Side-chain swaps in a minibinder against GroES

This site on the bacterial co-chaperonin GroES posed a mixed chemical problem. It offered a strand edge with backbone groups available for hydrogen bonding, aliphatic side chains interspersed with acidic ones, and a long neighboring loop. A 64-residue minibinder had to cover the nonpolar surface while accommodating the charges. All structures and binding effects described here came from computation, not measurement.

Target sequence: MLRPLGDRVIIKVVELEEKTASGIVLPDSAKEKPQQGEVVAVGNGRIEDGKRVELDVKVGDQVIYSKYAGTEVKHDNQEYLILRESDILAIVE

Starting binder: SAAANWHVRFLTPRPRVMFLVLVNLGRQYPGAAARNIARQFLRRVPRTPESREYRRFGRRVANQ

Backbone model:
């Protein structure tokens, strides 16, 4: 198992399917599609002014993150992304 | 379903980013979940001229 350091977070990318419930018309500015993943590991937080600042995310959270963020890594034939906390835009809890 | 009771924590107050989160989640989880997420968006987004169109969209989703 990969163990992230500092403010890093490891996620497994969730493949999204668009549900058909919508008559919602999207504006052109919504063409960009952020990514979603499930948190599988979190770092211990970064040290700031001699004190550890813990992360707001926890294992099991669903997160929305910046498109093109993160570094891909394979482990045990599974693909993961390593993100920094700052790459995470929202937490669904 | 559990999705209808989700709590969304927006980690930045930037209206365009918050709007994109709303759109993404609302497309994936329609119905009651989308309405719930839209209401959460409306409570948190800064009420500025920039966010006016996003808030109009959010109200439409929340009231569907």
């Amino acid at each position: 198992m990969l163990r992230p350091l500092g403010d890093r977070v490891i996620i497994k990318v969730v493949e999204l399917e668009e549900k058909t419930a919508s008559g919602i018309v999207l504006p052109d500015s919504a063409k960009e599609k952020p990514q979603q993943g499930e948190v599988v590991a979190v770092g211990n937080g970064r040290i700031e002014d001699g004190k550890r600042v813990e992360l707001d995310v926890k294992v099991g959270d669903q997160v929305i993150y910046s498109k093109y963020a993160g570094t891909e890594v394979k482990h045990d034939n599974q693909e993961y992304l390593i993100l920094r906390e700052s790459d995470i835009l929202a937490i669904v809890e | 379903s559990a999705a209808a009771n989700w709590h969304v924590r927006f980690l930045t107050p930037r209206p365009r980013v918050m709007f994109l989160v709303l759109v993404n989640l609302g497309r994936q989880y329609p119905g009651a979940a989308a309405r719930n997420i839209a209401r959460q968006f409306l409570r948190r987004v800064p009420r500025t001229p920039e966010s006016r169109e996003y808030r109009r969209f959010g109200r439409r989703v929340a009231n569907q």

In the starting model, binder H7, R9 and L11 paired through their backbones with target E93, I91 and L89. The binder's first helix lay across target I64 and the loop running from L16 to P34. Each round was compared with the template, meaning the best design up to that point.

Round 1 introduced N24F, and predicted association was strongly favored over the starting design. In the first helix, asparagine had packed only against target P34, whereas phenylalanine also reached L16, Q35, Q36 and I64. The ring probably filled a largely nonpolar hollow that the small amide had left open. N24F entered the template.

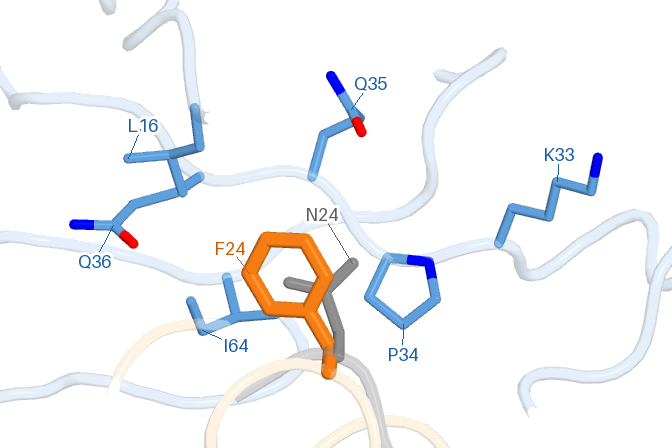
N24F, with the old side chain in gray, the new one in orange, and target residues including L16, P34 and I64 in blue. The close-ups each come from a single predicted structure, whose polar contacts are dashed; the description keeps to bonds found in a majority of the models.

In round 2, R27P+Q64L was predicted to weaken binding greatly, and the variant could not be placed with confidence. Binder R27 had formed a salt bridge with target E18 and a backbone hydrogen bond with K19, while the binder's terminal Q64 had no steady partner. Proline lacks both the charge and a backbone NH and can disrupt a helix, making it the likelier cause, though it was not tested alone.

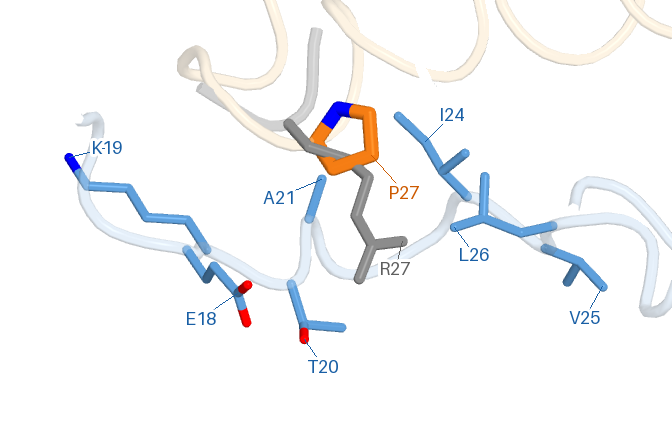
R27P beside the target loop, including E18, K19 and I24.

As a variant of the template, R9L+L25W in round 3 was modelled as a much weaker binder, with no reliable bound arrangement. Binder strand residue R9 had paired with target E93, and helix residue L25 had rested on target I64 and V92. Lost charge pairing, crowding by tryptophan, or both could have been responsible.

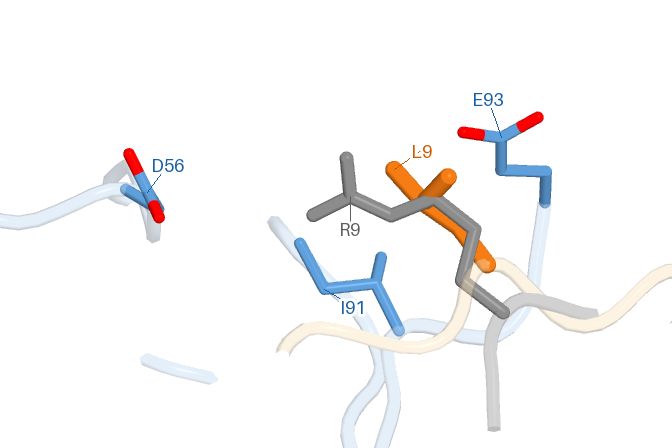
R9L with target D56, I91 and E93.

H7L, in round 4, likely made the binder far looser, according to the prediction. Histidine's only steady contact had been a backbone hydrogen bond to target E93, which leucine could in principle also make. No dependable complex emerged, and the contacts did not explain so large a loss.

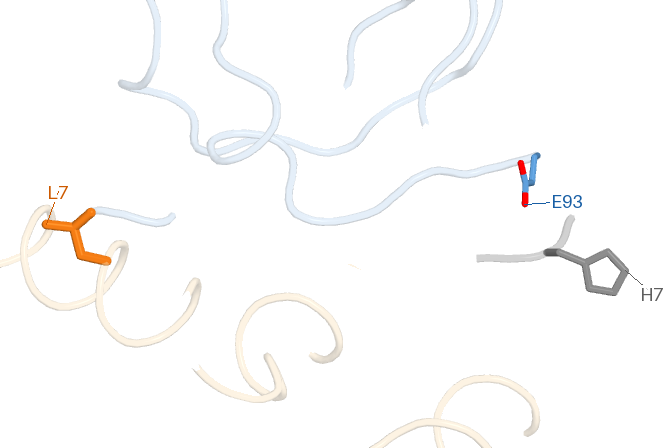
H7L near target E93, with the variant laid onto the earlier design's pose.

For the binder carrying V23F in round 5, computed association was disfavored relative to the template. Valine in the first helix had touched target I24 and L26, but phenylalanine kept only L26. Binder F24 also lost target Q36, and binder L25 lost target I64, suggesting that the bulky ring disturbed the seating of its neighbors.

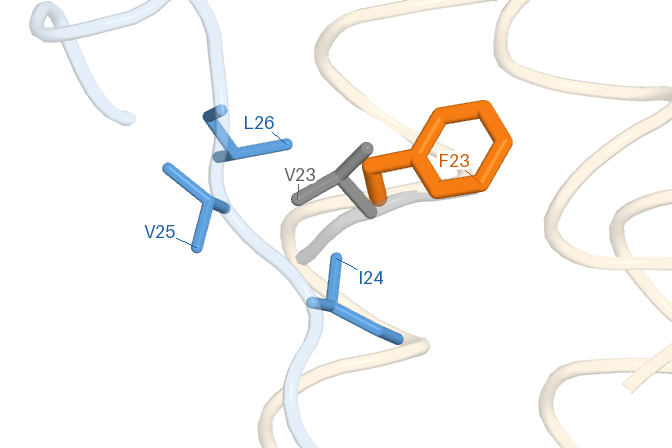
V23F against target I24, V25 and L26.

In round 6 of our computational screen, L20Y+L22F+G26L was predicted to weaken binding. Binder Y20 met target P34 just as leucine had, position 22 stayed out of contact, and the new leucine at 26 only grazed target A21. The bulkier helix gained little, while binder V23 and R27 lost contacts with target I24. No swap could be singled out.

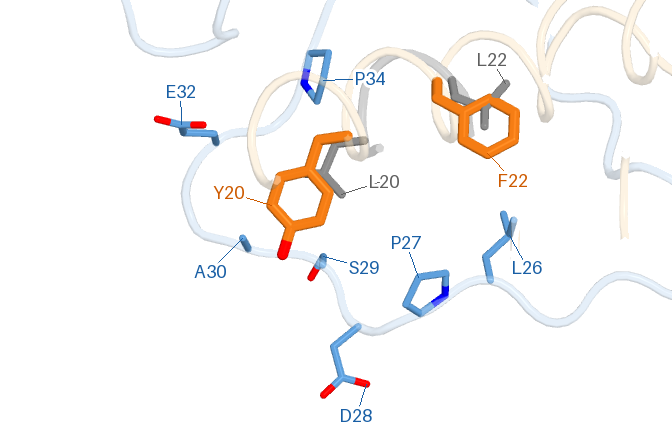
L20Y+L22F with target loop residues including L26, A30 and P34.

L25Y, in round 7, gave a much weaker predicted binder than the template. Leucine had fitted against target I64 and V92, whereas the tyrosine variant had no trustworthy placement. Together with the earlier tryptophan variant, this suggested too little room for a large aromatic ring.

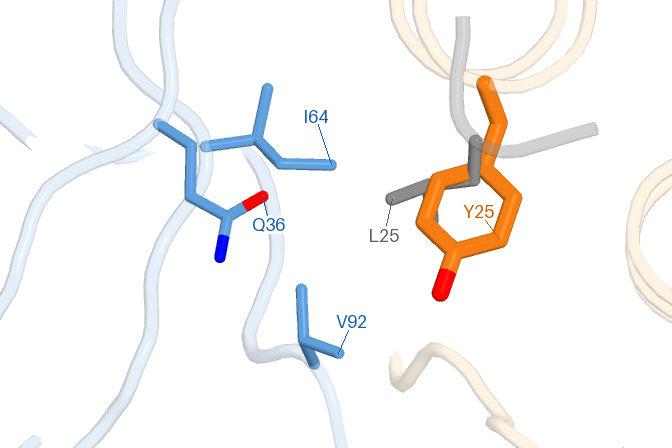
L25Y among target Q36, I64 and V92.

Round 8 tried R9L+L11E, which was expected to make the binder far looser and left its position unresolved. Binder loop residue L11 had nestled among target I88, L89 and I91. Glutamate would bring a charge to that nonpolar patch just as R9L removed the salt bridge to target E93, so either swap could have hurt.

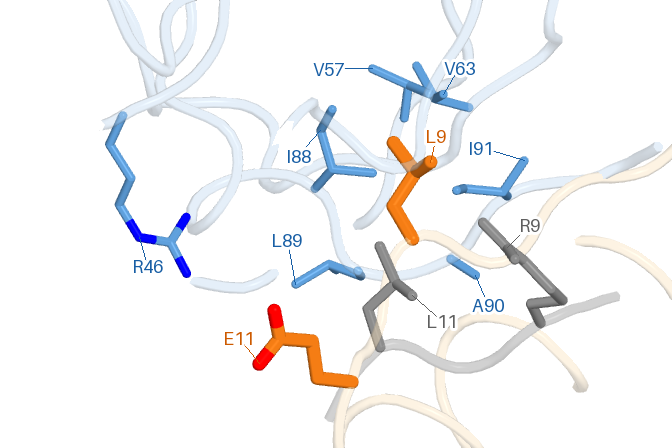
R9L+L11E laid onto the earlier design's pose, near target residues including I88, L89 and I91.

With R9V+V21A in round 9, modelled association was strongly disfavored, and no convincing complex formed. Valine could not replace the charge of binder R9, and alanine shortened a helix side chain that had packed against target I64 and L89. The two effects could not be separated.

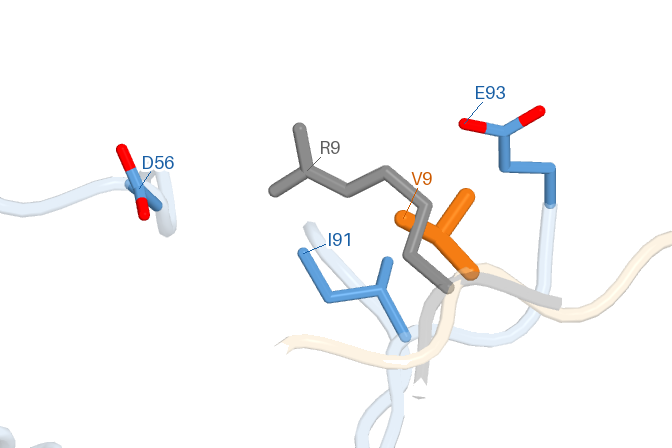
R9V with target D56, I91 and E93.

In round 10, F24L+R27Y was predicted to weaken binding. Leucine retained target L16, P34 and I64 but fell short of Q35 and Q36. Tyrosine leaned on target L26 and gave up the E18 salt bridge and the hydrogen bonds to K19 and I24. Both sets of losses plausibly contributed.

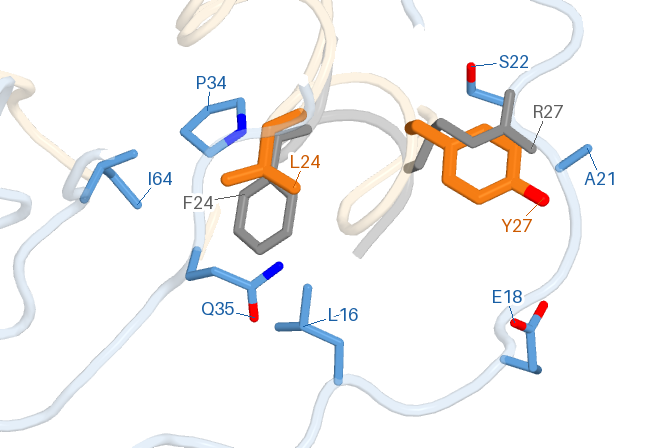
F24L+R27Y with target residues including L16, E18, P34 and I64.

As a variant of the template, R9E+V23A+F24L in round 11 was computed to be a far weaker binder, with an uncertain bound geometry. In the template's arrangement, glutamate would face acidic target D56 and E93, while both helix swaps would shrink the packing surface. Repulsion and poorer filling may have acted together.

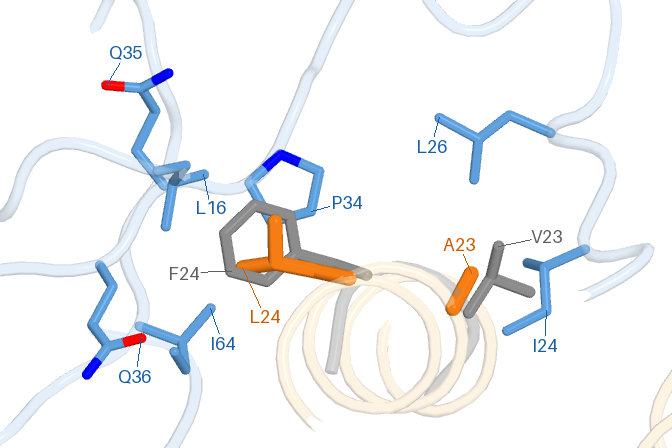
V23A+F24L with target residues including I24, L26, P34 and I64.

R9K+R14K+V23I, in round 12, left predicted binding neither appreciably tighter nor looser. Binder K9 kept the backbone bond to target I91 and formed a salt bridge with D56 instead of E93. Binder K14 lost the salt bridge to target E32, and binder I23 only brushed target L26. Either positive side chain seemed workable at position 9, and the template was retained.

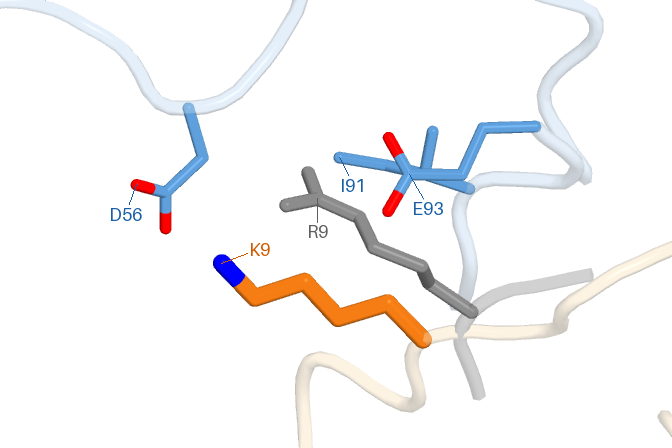
R9K with target D56, I91 and E93.

For the binder carrying H7R+R14S in round 13, predicted association was on par with the template. Binder R7 preserved the backbone bond to target E93, while serine dropped the salt bridge to target E32, which again appeared dispensable. This pair was not adopted.

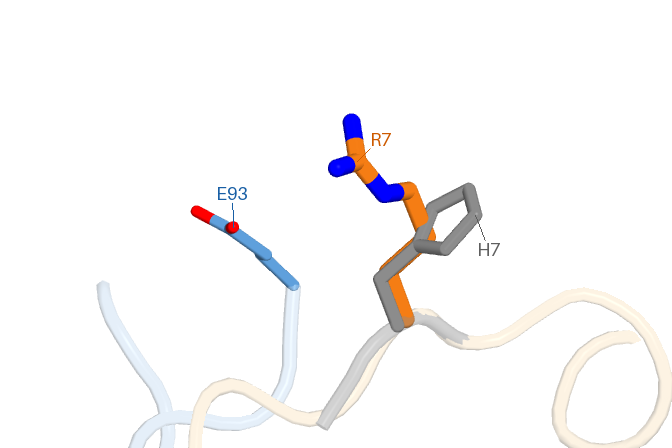
H7R beside target E93.

In round 14, H7F+L11Y+P30A was predicted to weaken binding sharply. The backbone bonds at positions 7 and 11 survived, and tyrosine extended to target D56 and E85, while binder A30 lost proline's glancing contact with target K19. Binder Y29 also lost a hydrogen bond to target Q36. Covering acidic groups with aromatic rings may have been costly, but the contacts did not clearly account for the size of the drop.

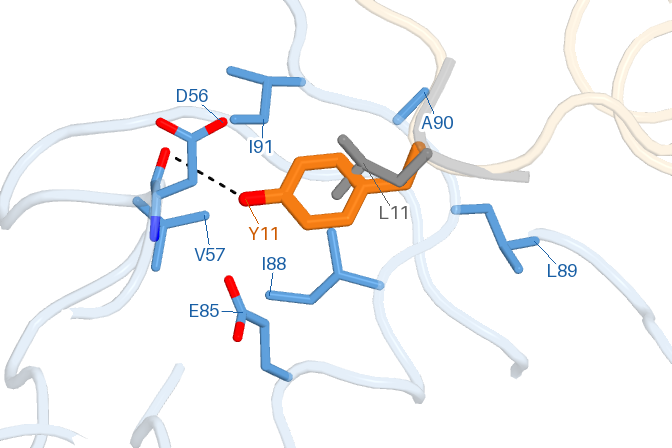
L11Y with target residues including D56, E85, I88 and I91.

W6I+H7R, in round 15, was modelled as a stronger binder than the template. Tryptophan in the binder's opening loop had packed against target V92, whereas isoleucine only skimmed V92 and E93. Binder R7 kept the backbone bond to target E93. Its charge may have suited that acidic neighbor, but H7R had brought no gain alongside R14S, and no new contact explained the improvement. Both swaps joined the template.

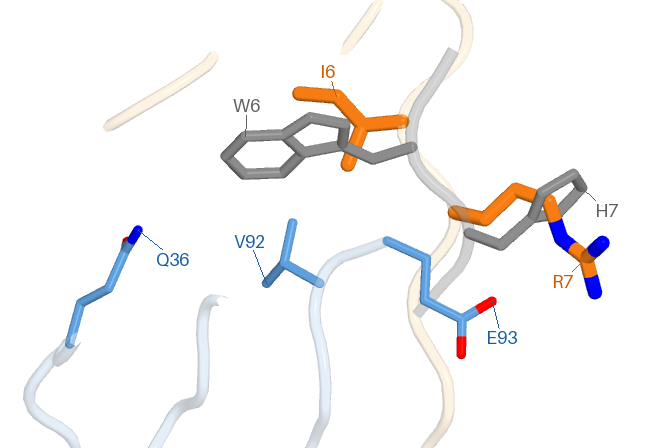
W6I+H7R with target Q36, V92 and E93.

L25I, in round 16, was expected to make the binder looser than this updated template. Isoleucine held on to target I64 but lost V92. Because the two side chains are isomers, shape was the likely issue, with branching near the backbone suiting this spot less well.

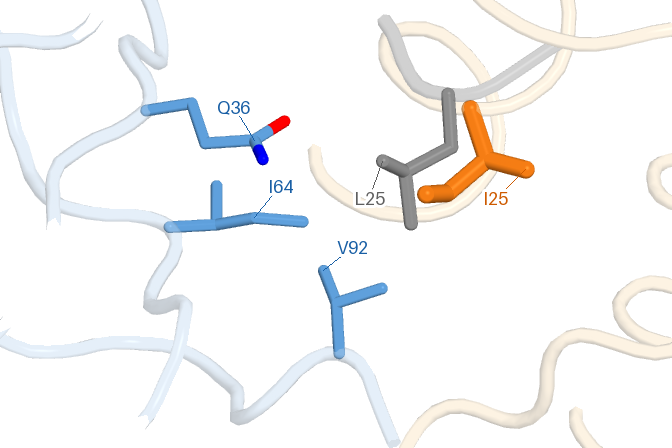
L25I among target Q36, I64 and V92.

With L11S in round 17, computed association was disfavored. Serine kept the backbone pairing with target L89 and added hydrogen bonds to the backbone of I88 and L89, but it no longer packed against I88 or I91. The polar bonds apparently did not repay the lost nonpolar burial.

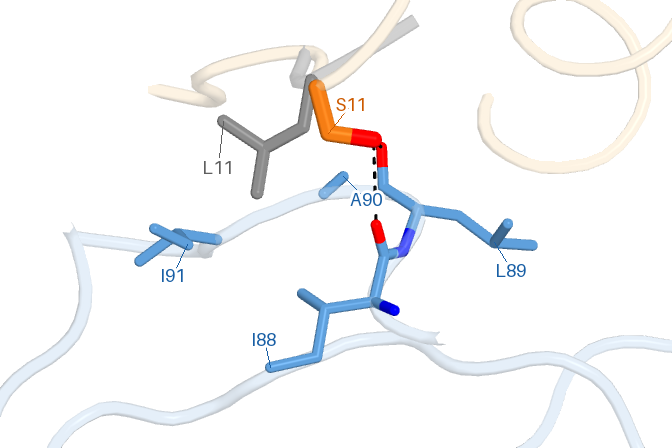
L11S beside target I88, L89, A90 and I91.

In round 18, F57V was predicted to leave binding about unchanged. Phenylalanine in the binder's third helix had touched target I24, and valine found no steady partner. That contact seemed to contribute little, and the template kept F57.

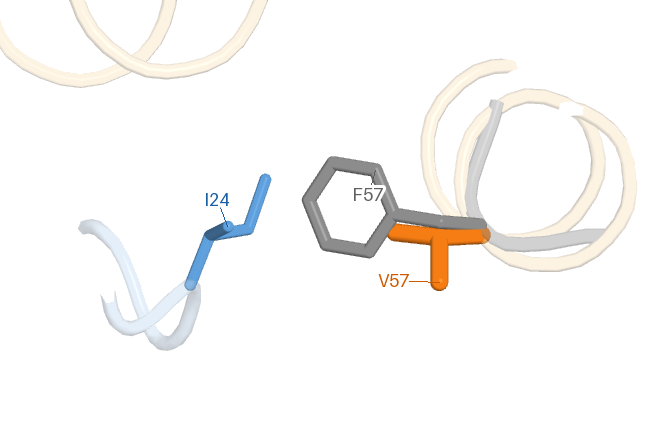
F57V near target I24.

As a variant of the template, I6P+V17D+G26I in round 19 was a stronger predicted binder. Proline, like isoleucine, stayed in light contact with target V92 and E93. In the first helix, aspartate kept valine's contact with target L89 but not E32, and binder I26 packed against target L26 where glycine had made no steady contact. Binder T12 also gained a backbone bond to target L89. The added packing and pairing may have helped, though no swap was isolated. All three were carried forward.

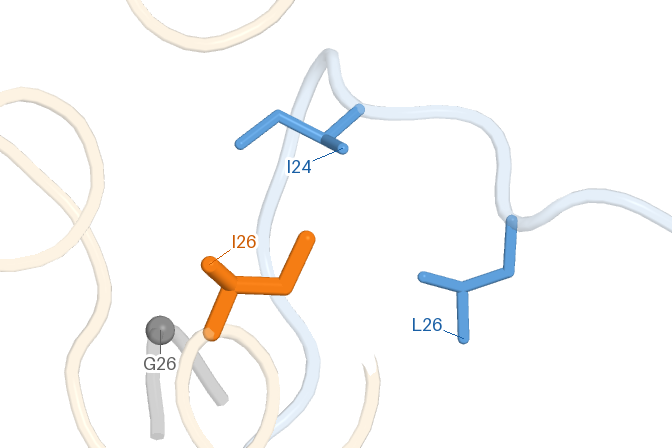
G26I with target I24 and L26.

The best design overall therefore carried W6P+H7R+V17D+N24F+G26I relative to the start. It was predicted to bind far better than the starting binder, with a confidently modelled interface.

Final binder: SAAANPRVRFLTPRPRDMFLVLVFLIRQYPGAAARNIARQFLRRVPRTPESREYRRFGRRVANQ

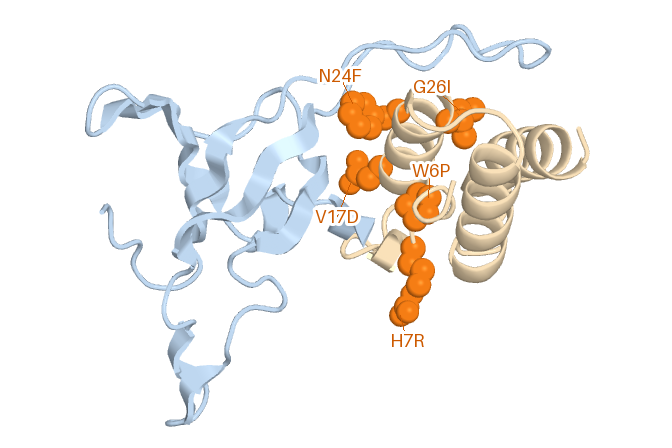
The final complex, with the target in pale blue, the binder in pale orange, and side chains that differ from the start as orange spheres.

Taken together, the predictions favored a binder that paired its backbone with the target strand from L89 to E93 and laid a closely fitted helix beside it. The clearest gain came from phenylalanine at binder position 24, spanning target L16, P34, Q35, Q36 and I64. Leucine was preferred at position 11, against target I88 and I91, and at 25, against target V92. Position 7 accepted histidine or arginine, and 23 suited a modest aliphatic side chain. Evidence from combined swaps also favored a positive charge at 9 near target D56 and E93, arginine at 27 facing target E18, valine at 21 and possibly isoleucine at 26. Binder positions 14 and 57 were forgiving. The predictions argued against leucine at 7, aromatic rings at 23 or 25, isoleucine at 25 and serine at 11, and less directly against losing the positive charge at 9 or putting proline at 27.